# Recognizing an acidic, partly apolar surface with a nanobody

A site that mixes carboxylates, apolar side chains and exposed strand backbone poses a problem of compensation. A binder must cover the apolar surface while supplying partners for the polar groups it removes from water. Here the site belongs to a protein often found in actinomycetes, clustered with signal peptidase and/or RNaseHII. All structures and binding outcomes below are computed predictions, not assay results.

Target sequence: MSAEDLEQYETEMELQLYREYRDIVGQFSFVVETERRFYLCNAVDLQVRNPEGDMYFELRMSDAWVWDMYRPARFVKNVRVVTFKDVNVEELDKPDLRLPEDPQF

Starting nanobody: EVQLVESGGGLVQPGGSLRLSCAASGFTLSSHFMSWVRQAPGKGLEWIGRIGKFGFQYYNPSLKSLVTISRDNSKNTLYLQMNSLRAEDTATYYCARNPSFVVLTSGSTDGLDYWGQGTTVTVSS

Backbone model:
Amino acid sequence: MSAEDLEQYETEMELQLYREYRDIVGQFSFVVETERRFYLCNAVDLQVRNPEGDMYFELRMSDAWVWDMYRPARFVKNVRVVTFKDVNVEELDKPDLRLPEDPQF
Amino acid sequence: EVQLVESGGGLVQPGGSLRLSCAASGFTLSSHFMSWVRQAPGKGLEWIGRIGKFGFQYYNPSLKSLVTISRDNSKNTLYLQMNSLRAEDTATYYCARNPSFVVLTSGSTDGLDYWGQGTTVTVSS
């Protein structure tokens, strides 16, 4: 696979992600960002747990959408994330969220 | 040493446009959530918006039609483009870094760990 073939393939995947995001973003009330993932959802349960002094987050979302160029099915019925890294939960007033001018995939 | 330096403020006429810059050193901008915040004379802090690690931008709904946040990773610099400026947009404008271990909520200025000294924008006829 040449470098040009790889660039074309990734460009098509980026466009597909962009189009899907643009078409669905208005349907969601929350953004959830973890260290590794960006999600849209309408219901989120975030719990802070601190057993034996070690703090971590447990996050549950239902009917979420994930920003992932390499994922063919981006609607996910249930998501559970357990992490000791930062979590951002942003409540959107529509339409609050904008795509990057030069997106990082 | 983490440092944020705002620039680009000044006097502008109503209806005008202005682009503010925030040069970051001591860390990589794209590794953190970054916010723009302003403070009008005699008023409290007002969150303008945030740019996330993936480049998504979050805006104060009352300001979203007037502002655009962007960044240039090659220059490690954050920008605030402001258009159709009004007298009530007169304020000191700050860029600020969100820490890595915080739960953020929309519109919050809490938990910002490093701030620039600010750049003053005056909108006057």

Numbering is sequential along each chain and follows no antibody scheme. In the starting model, all three binding loops (CDRs) meet the target. Binder Phe33 in CDR1 rests on target Glu33 and Asn88. In CDR2, Arg50 forms a salt bridge with target Glu90, while Phe54 and Phe56 cover a patch that includes target Arg36, Arg37, Phe38 and Trp67. CDR3 runs beside target Val89 to Glu91.

Each trial modifies the reference, the best design so far, and is judged against it. All replacements are in the binder.

## 1. Phe101Tyr + Val102Ser

With Phe101Tyr + Val102Ser, the nanobody ends up with better predicted binding. The old CDR3 residues only graze target Asp86 and Val87. Tyr101 now lies against target Val48, Met55 and Phe57, and Ser102 pairs its backbone with that of target Val89. Binder Ser100 and Ser106 also gain hydrogen bonds. Closer pairing with the target strand probably helps, though neither replacement can be credited alone. Both enter the reference.

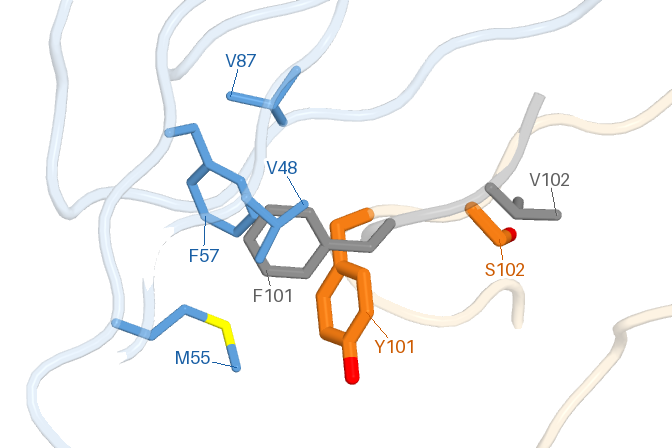
Phe101Tyr + Val102Ser with the old binder laid onto the new pose, showing old side chains in gray, new ones in orange, and target Val48, Met55, Phe57 and Val87 in blue. Dashes in these pictures mark polar contacts in a single prediction; the text follows the consensus of the predictions, so the two can differ.

## 2. Lys53Thr

With Lys53Thr, modelled binding weakens. Lys53 in CDR2 hydrogen-bonds to target Asn88 and the Asp86 backbone, while its own backbone bonds to target Glu33. Threonine loses these bonds and merely brushes target Glu33, Thr34 and Gln104. Lysine's reach and positive charge appear to suit this acidic surface, and it stays.

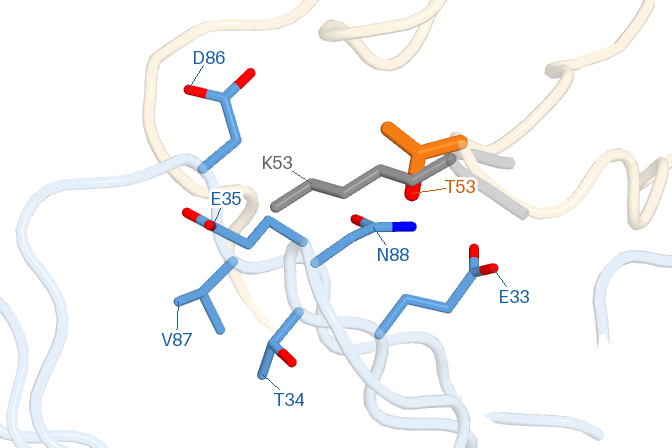
Lys53Thr near target Glu33, Thr34, Asp86 and Asn88.

## 3. Gly52Arg + Lys53Arg

The expectation is that Gly52Arg + Lys53Arg greatly weakens binding. In the reference, Gly52 sits lightly against target Glu33, beside the bonds made by Lys53. The variant cannot be placed reliably, so its contacts are unknown. Crowding at the glycine position may outweigh any attraction between arginine and the target's carboxylates. The reference stands.

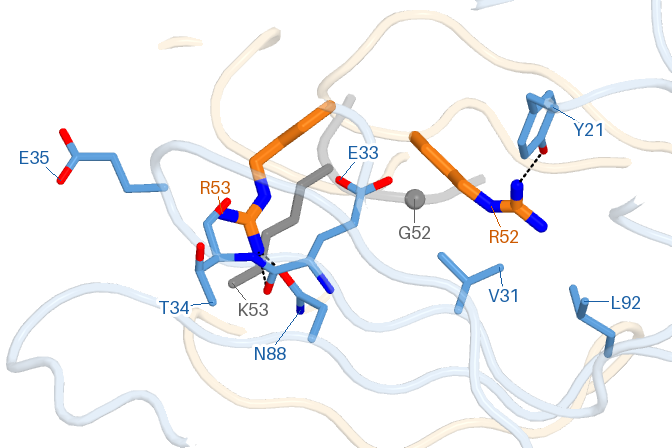
Gly52Arg + Lys53Arg near target Val31, Glu33, Glu35 and Asn88.

## 4. Ser31Asp + Phe54Tyr

Checked in silico, Ser31Asp + Phe54Tyr looks like a large downgrade. Ser31 in CDR1 skims target Asp86 and Asn88, and Phe54 lies against target Glu33, Glu35, Arg36 and Arg37. No dependable complex emerges for the variant. Aspartate could be repelled by Asp86, or the tyrosine hydroxyl could fit poorly, but the trial cannot separate these possibilities. Neither is kept.

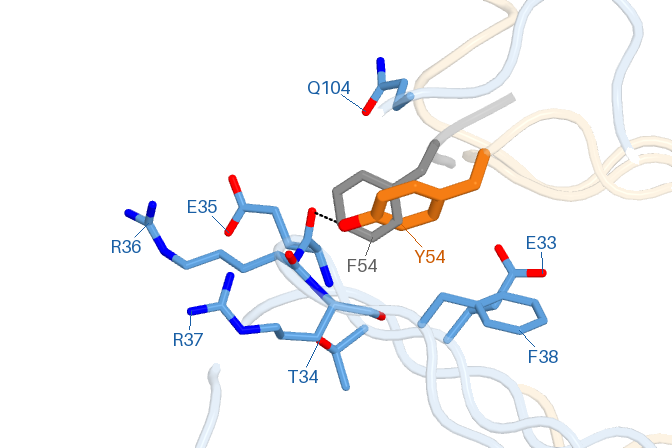
Phe54Tyr near target Glu33, Glu35, Arg36 and Arg37.

## 5. Tyr101Trp + Ser102Asn

Tyr101Trp + Ser102Asn in the binder is expected to lower affinity for the target. The reference has Tyr101 on the apolar patch around target Phe57 and Ser102 paired with target Val89. The variant's pose is too uncertain to show what survives. Either larger side chain might disturb the alignment of CDR3 with the strand, and both are set aside.

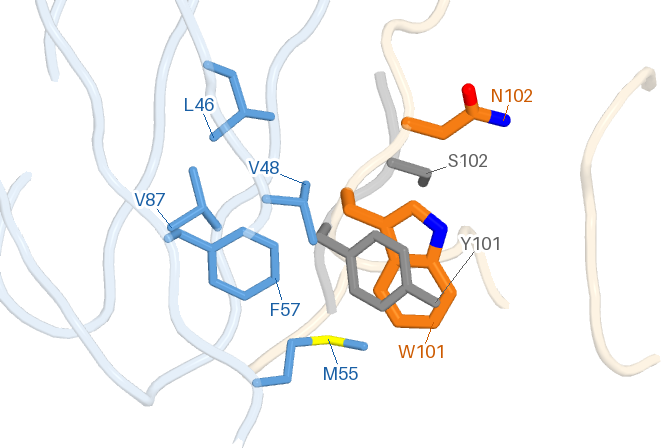
Tyr101Trp + Ser102Asn near target Val48, Met55, Phe57 and Val87.

## 6. Phe54Met + Phe56Met

As for Phe54Met + Phe56Met, the binder ends up with far worse predicted binding. Phe54 covers target Glu33 and Glu35 to Arg37, while Phe56 meets target Phe38 and Trp67. The methionines have no trustworthy placement. Methionine is apolar but flexible, so the loss suggests that at least one position needs a flat, rigid ring. Both phenylalanines remain.

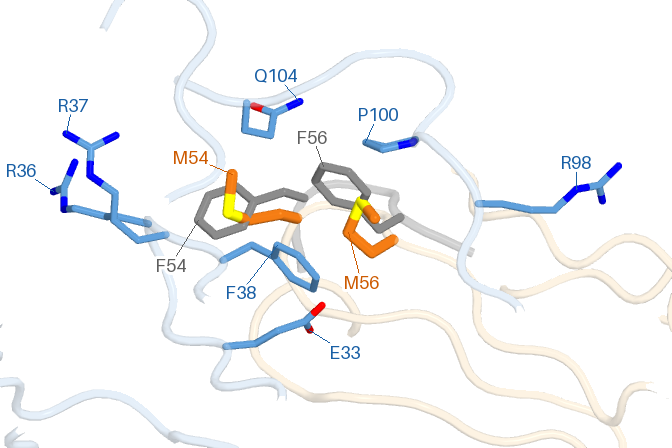
Phe54Met + Phe56Met near target Glu33, Arg36, Arg37 and Phe38.

## 7. Tyr58His + Asn98Gln

With Tyr58His + Asn98Gln, computed binding improves. Tyr58 in CDR2 rests on target Val31 and Leu92. His58 instead hydrogen-bonds to target Glu90 and the Lys94 backbone, and leans on Leu97. In CDR3, Asn98 has no lasting contact, whereas Gln98, longer by a methylene, bonds to the backbone of target Val89. Both satisfy polar groups on the target, and either or both may explain the gain. The pair is carried forward.

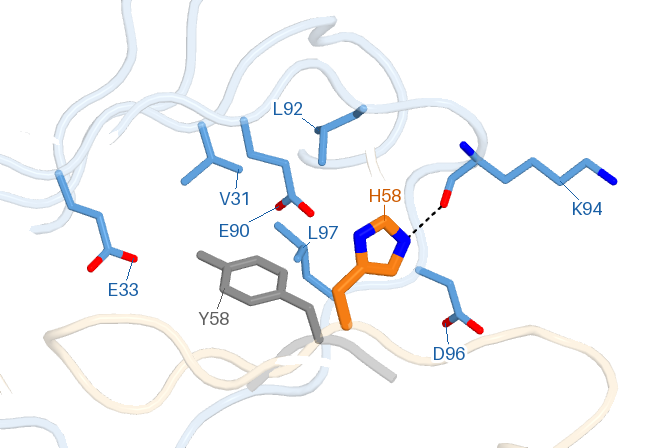
Tyr58His near target Val31, Glu90, Leu92, Lys94 and Leu97.

## 8. Phe33Lys + Lys53Arg

The prediction is that Phe33Lys + Lys53Arg sharply weakens binding. Binder Phe33 spreads across target Glu33, Asn88 and Glu90, and Lys53 bonds to target Glu33 and Asp86. The variant finds no convincing orientation. Added positive charge seems a poor substitute for the ring's fit, although Arg53, also present in trial 3, could be responsible. The reference is unchanged.

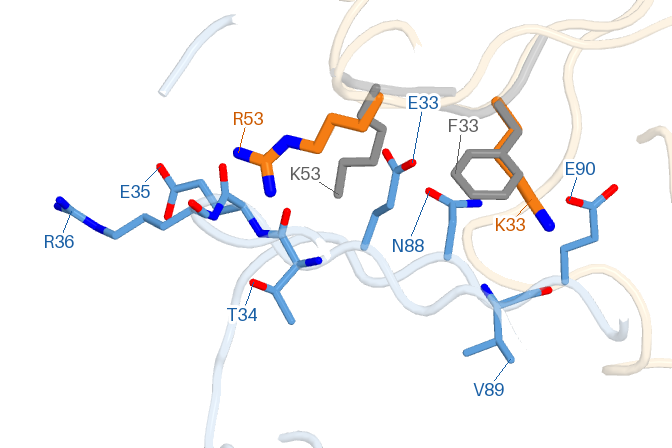
Phe33Lys + Lys53Arg, with the variant laid onto the earlier design's pose, near target Glu33, Asn88 and Glu90.

## 9. Ser31Phe

In silico, Ser31Phe looks neutral. Serine makes glancing contact with target Asp86 and Asn88, and phenylalanine only grazes Asp86. The position apparently has room for a ring but offers it little to bury. Ser31 is retained.

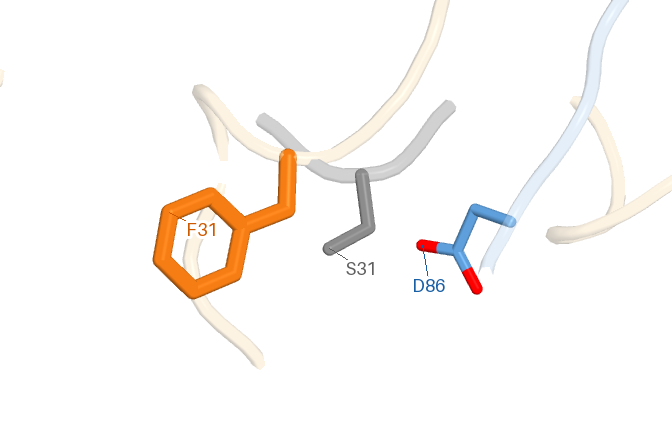
Ser31Phe beside target Asp86.

## 10. Lys53Val + Phe54Arg

Lys53Val + Phe54Arg is expected to lower affinity greatly. In the reference, Lys53 bonds to the backbone of target Glu33 and Asp86, and Phe54 nestles against a surface including target Arg36, Arg37 and Phe38. The new contacts cannot be assigned. Valine's side chain cannot hydrogen-bond, and arginine would bring positive charge near the target's arginines, so either could be costly. Neither is adopted.

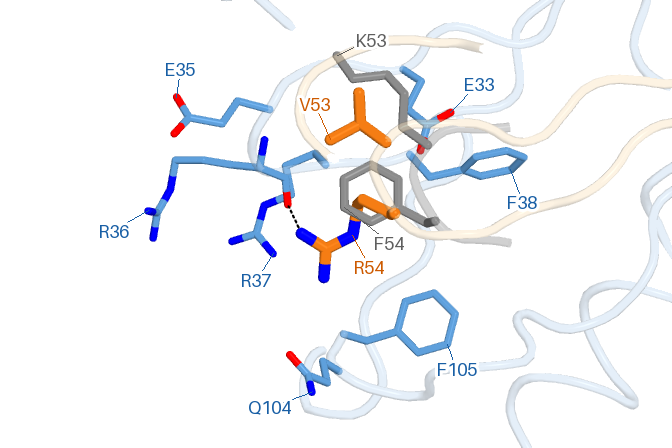
Lys53Val + Phe54Arg near target Glu33, Arg36, Arg37 and Phe38.

## 11. Gly52Asn

As for Gly52Asn, the nanobody is predicted to bind far worse. Gly52 hardly touches target Glu33, and the variant has no reliable pose, so contacts do not explain the loss. Together with trial 3, this lone replacement suggests that CDR2 needs glycine's small size or backbone freedom here. Glycine stays.

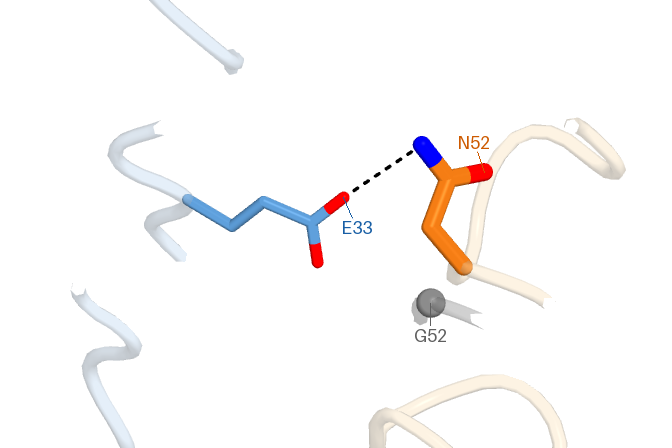
Gly52Asn beside target Glu33.

## 12. Phe33His + Tyr59Val

With Phe33His + Tyr59Val, predicted binding weakens. Binder His33 still meets target Glu33 and Asn88 and adds a hydrogen bond to Glu33, but loses phenylalanine's contact with Glu90. Val59 in CDR2, like tyrosine, lies on target Arg98. Some contacts are gained nearby, but binder Tyr101 loses its backbone pairing with target Val87, and Ser106 its packing against target Glu90. A looser CDR3 may outweigh the gains. The reference stands.

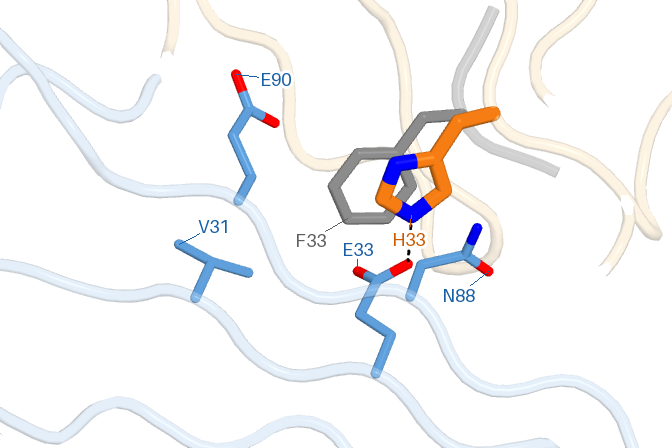
Phe33His near target Val31, Glu33, Asn88 and Glu90.

## 13. Ser102Thr + Ser106Arg

The calculations suggest that Ser102Thr + Ser106Arg severely weakens binding. Ser102 pairs with the backbone of target Val89, and Ser106 hydrogen-bonds to target Glu90 and the Glu91 backbone. The variant yields no credible complex. A branched or much longer side chain might prevent the close approach these bonds require. Both serines are kept.

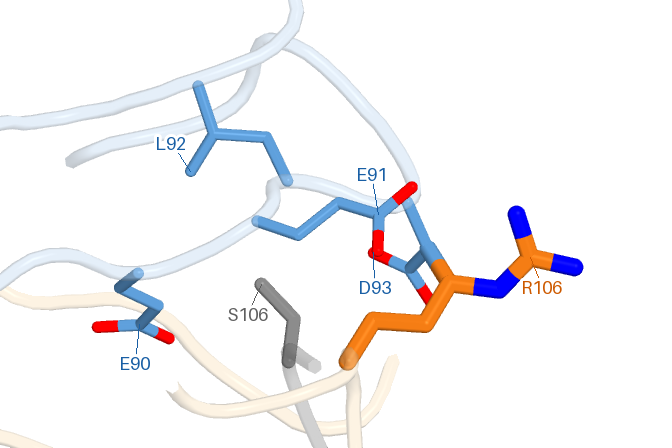
Ser106Arg near target Glu90, Glu91, Leu92 and Asp93.

## 14. Tyr101Gly

Examined in silico, Tyr101Gly looks like an upgrade. In the reference, Tyr101 touches target Phe57 and makes contacts from Phe84 through Val87. Glycine keeps only the backbone pairing with Val87, to whose backbone binder Ser100 now also bonds. The ring's contacts thus appear dispensable, and glycine's flexibility may let the loop follow the strand with less strain. Gly101 joins the reference.

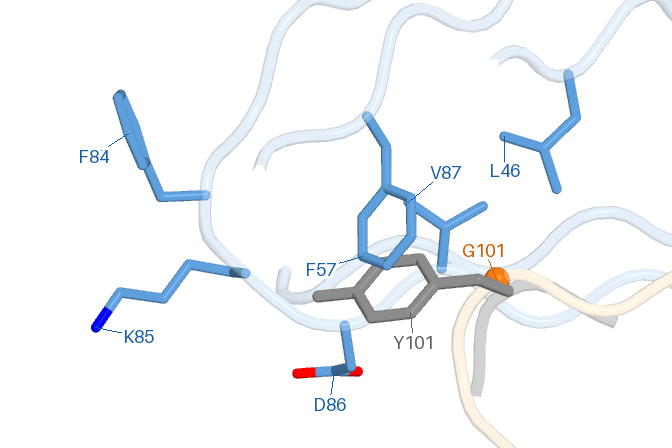
Tyr101Gly near target Phe57, Phe84, Lys85, Asp86 and Val87.

## 15. Phe56Tyr + Ser102Val

Phe56Tyr + Ser102Val in the binder is expected to reduce affinity. Phe56 sits among target Tyr21, Phe38, Trp67, Leu99 and Pro100, of which Tyr56 retains only Phe38. Val102, the starting residue, gives up the backbone bond to target Val89 and just brushes it and Leu46. A hydroxyl may be unwelcome in the apolar pocket, and valine may shift CDR3, but their shares are unresolved. Neither is carried forward.

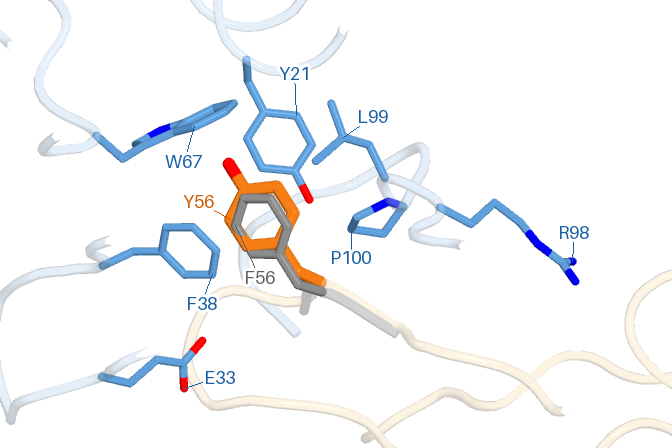
Phe56Tyr near target Tyr21, Phe38, Trp67, Leu99 and Pro100.

## 16. Phe54Leu + Ser106Thr

As for Phe54Leu + Ser106Thr, modelled binding ends up far worse. Leu54 touches target Phe38 and bonds through its backbone to target Glu33, but loses the ring's packing against Glu33, Arg36 and Arg37. Thr106 preserves serine's contacts and adds a bond to the backbone of target Asp93. The missing ring is the likelier cause, though it is not tested alone. The reference is kept.

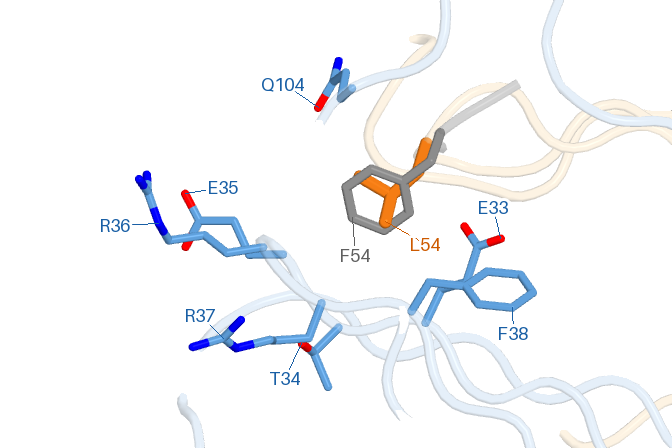
Phe54Leu near target Glu33, Arg36, Arg37 and Phe38.

## What the target asks of a binder

The best design is that of trial 14. It differs from the start by Tyr58His + Asn98Gln + Phe101Gly + Val102Ser and is predicted to bind far better.

Final nanobody: EVQLVESGGGLVQPGGSLRLSCAASGFTLSSHFMSWVRQAPGKGLEWIGRIGKFGFQHYNPSLKSLVTISRDNSKNTLYLQMNSLRAEDTATYYCARQPSGSVLTSGSTDGLDYWGQGTTVTVSS

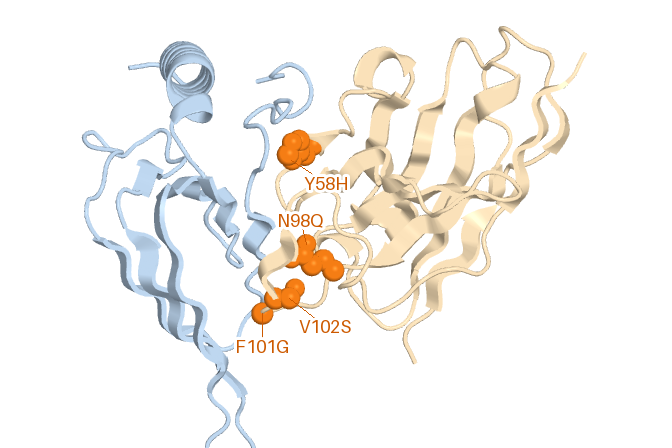
The whole final complex, with the target pale blue, the binder pale orange and side chains that differ from the start as orange spheres.

The predictions favor a CDR3 that pairs its backbone with target Val87, Val89 and Glu91, using Gly101, Ser102, Leu104 and Ser106. Small residues are preferred at binder positions 101, 102 and 106. Around this strand, the favored design offers well-placed polar partners: Arg50 and His58 for target Glu90, Gln98 for the Val89 backbone, and the long, cationic Lys53 near target Glu33. His58 and Gln98 are supported only as a pair.

Packing rests on phenylalanines at binder positions 33, 54 and 56, which cover, respectively, target Glu33 and Asn88, the Arg36 and Arg37 loop, and the pocket around Phe38 and Trp67. The evidence for each comes from combined replacements. Position 31 tolerates a ring without predicted benefit. The models argue against adding a side chain at 52, shortening Lys53, exchanging the phenylalanines for polar or aliphatic residues, and adding positive charge merely because the target is acidic.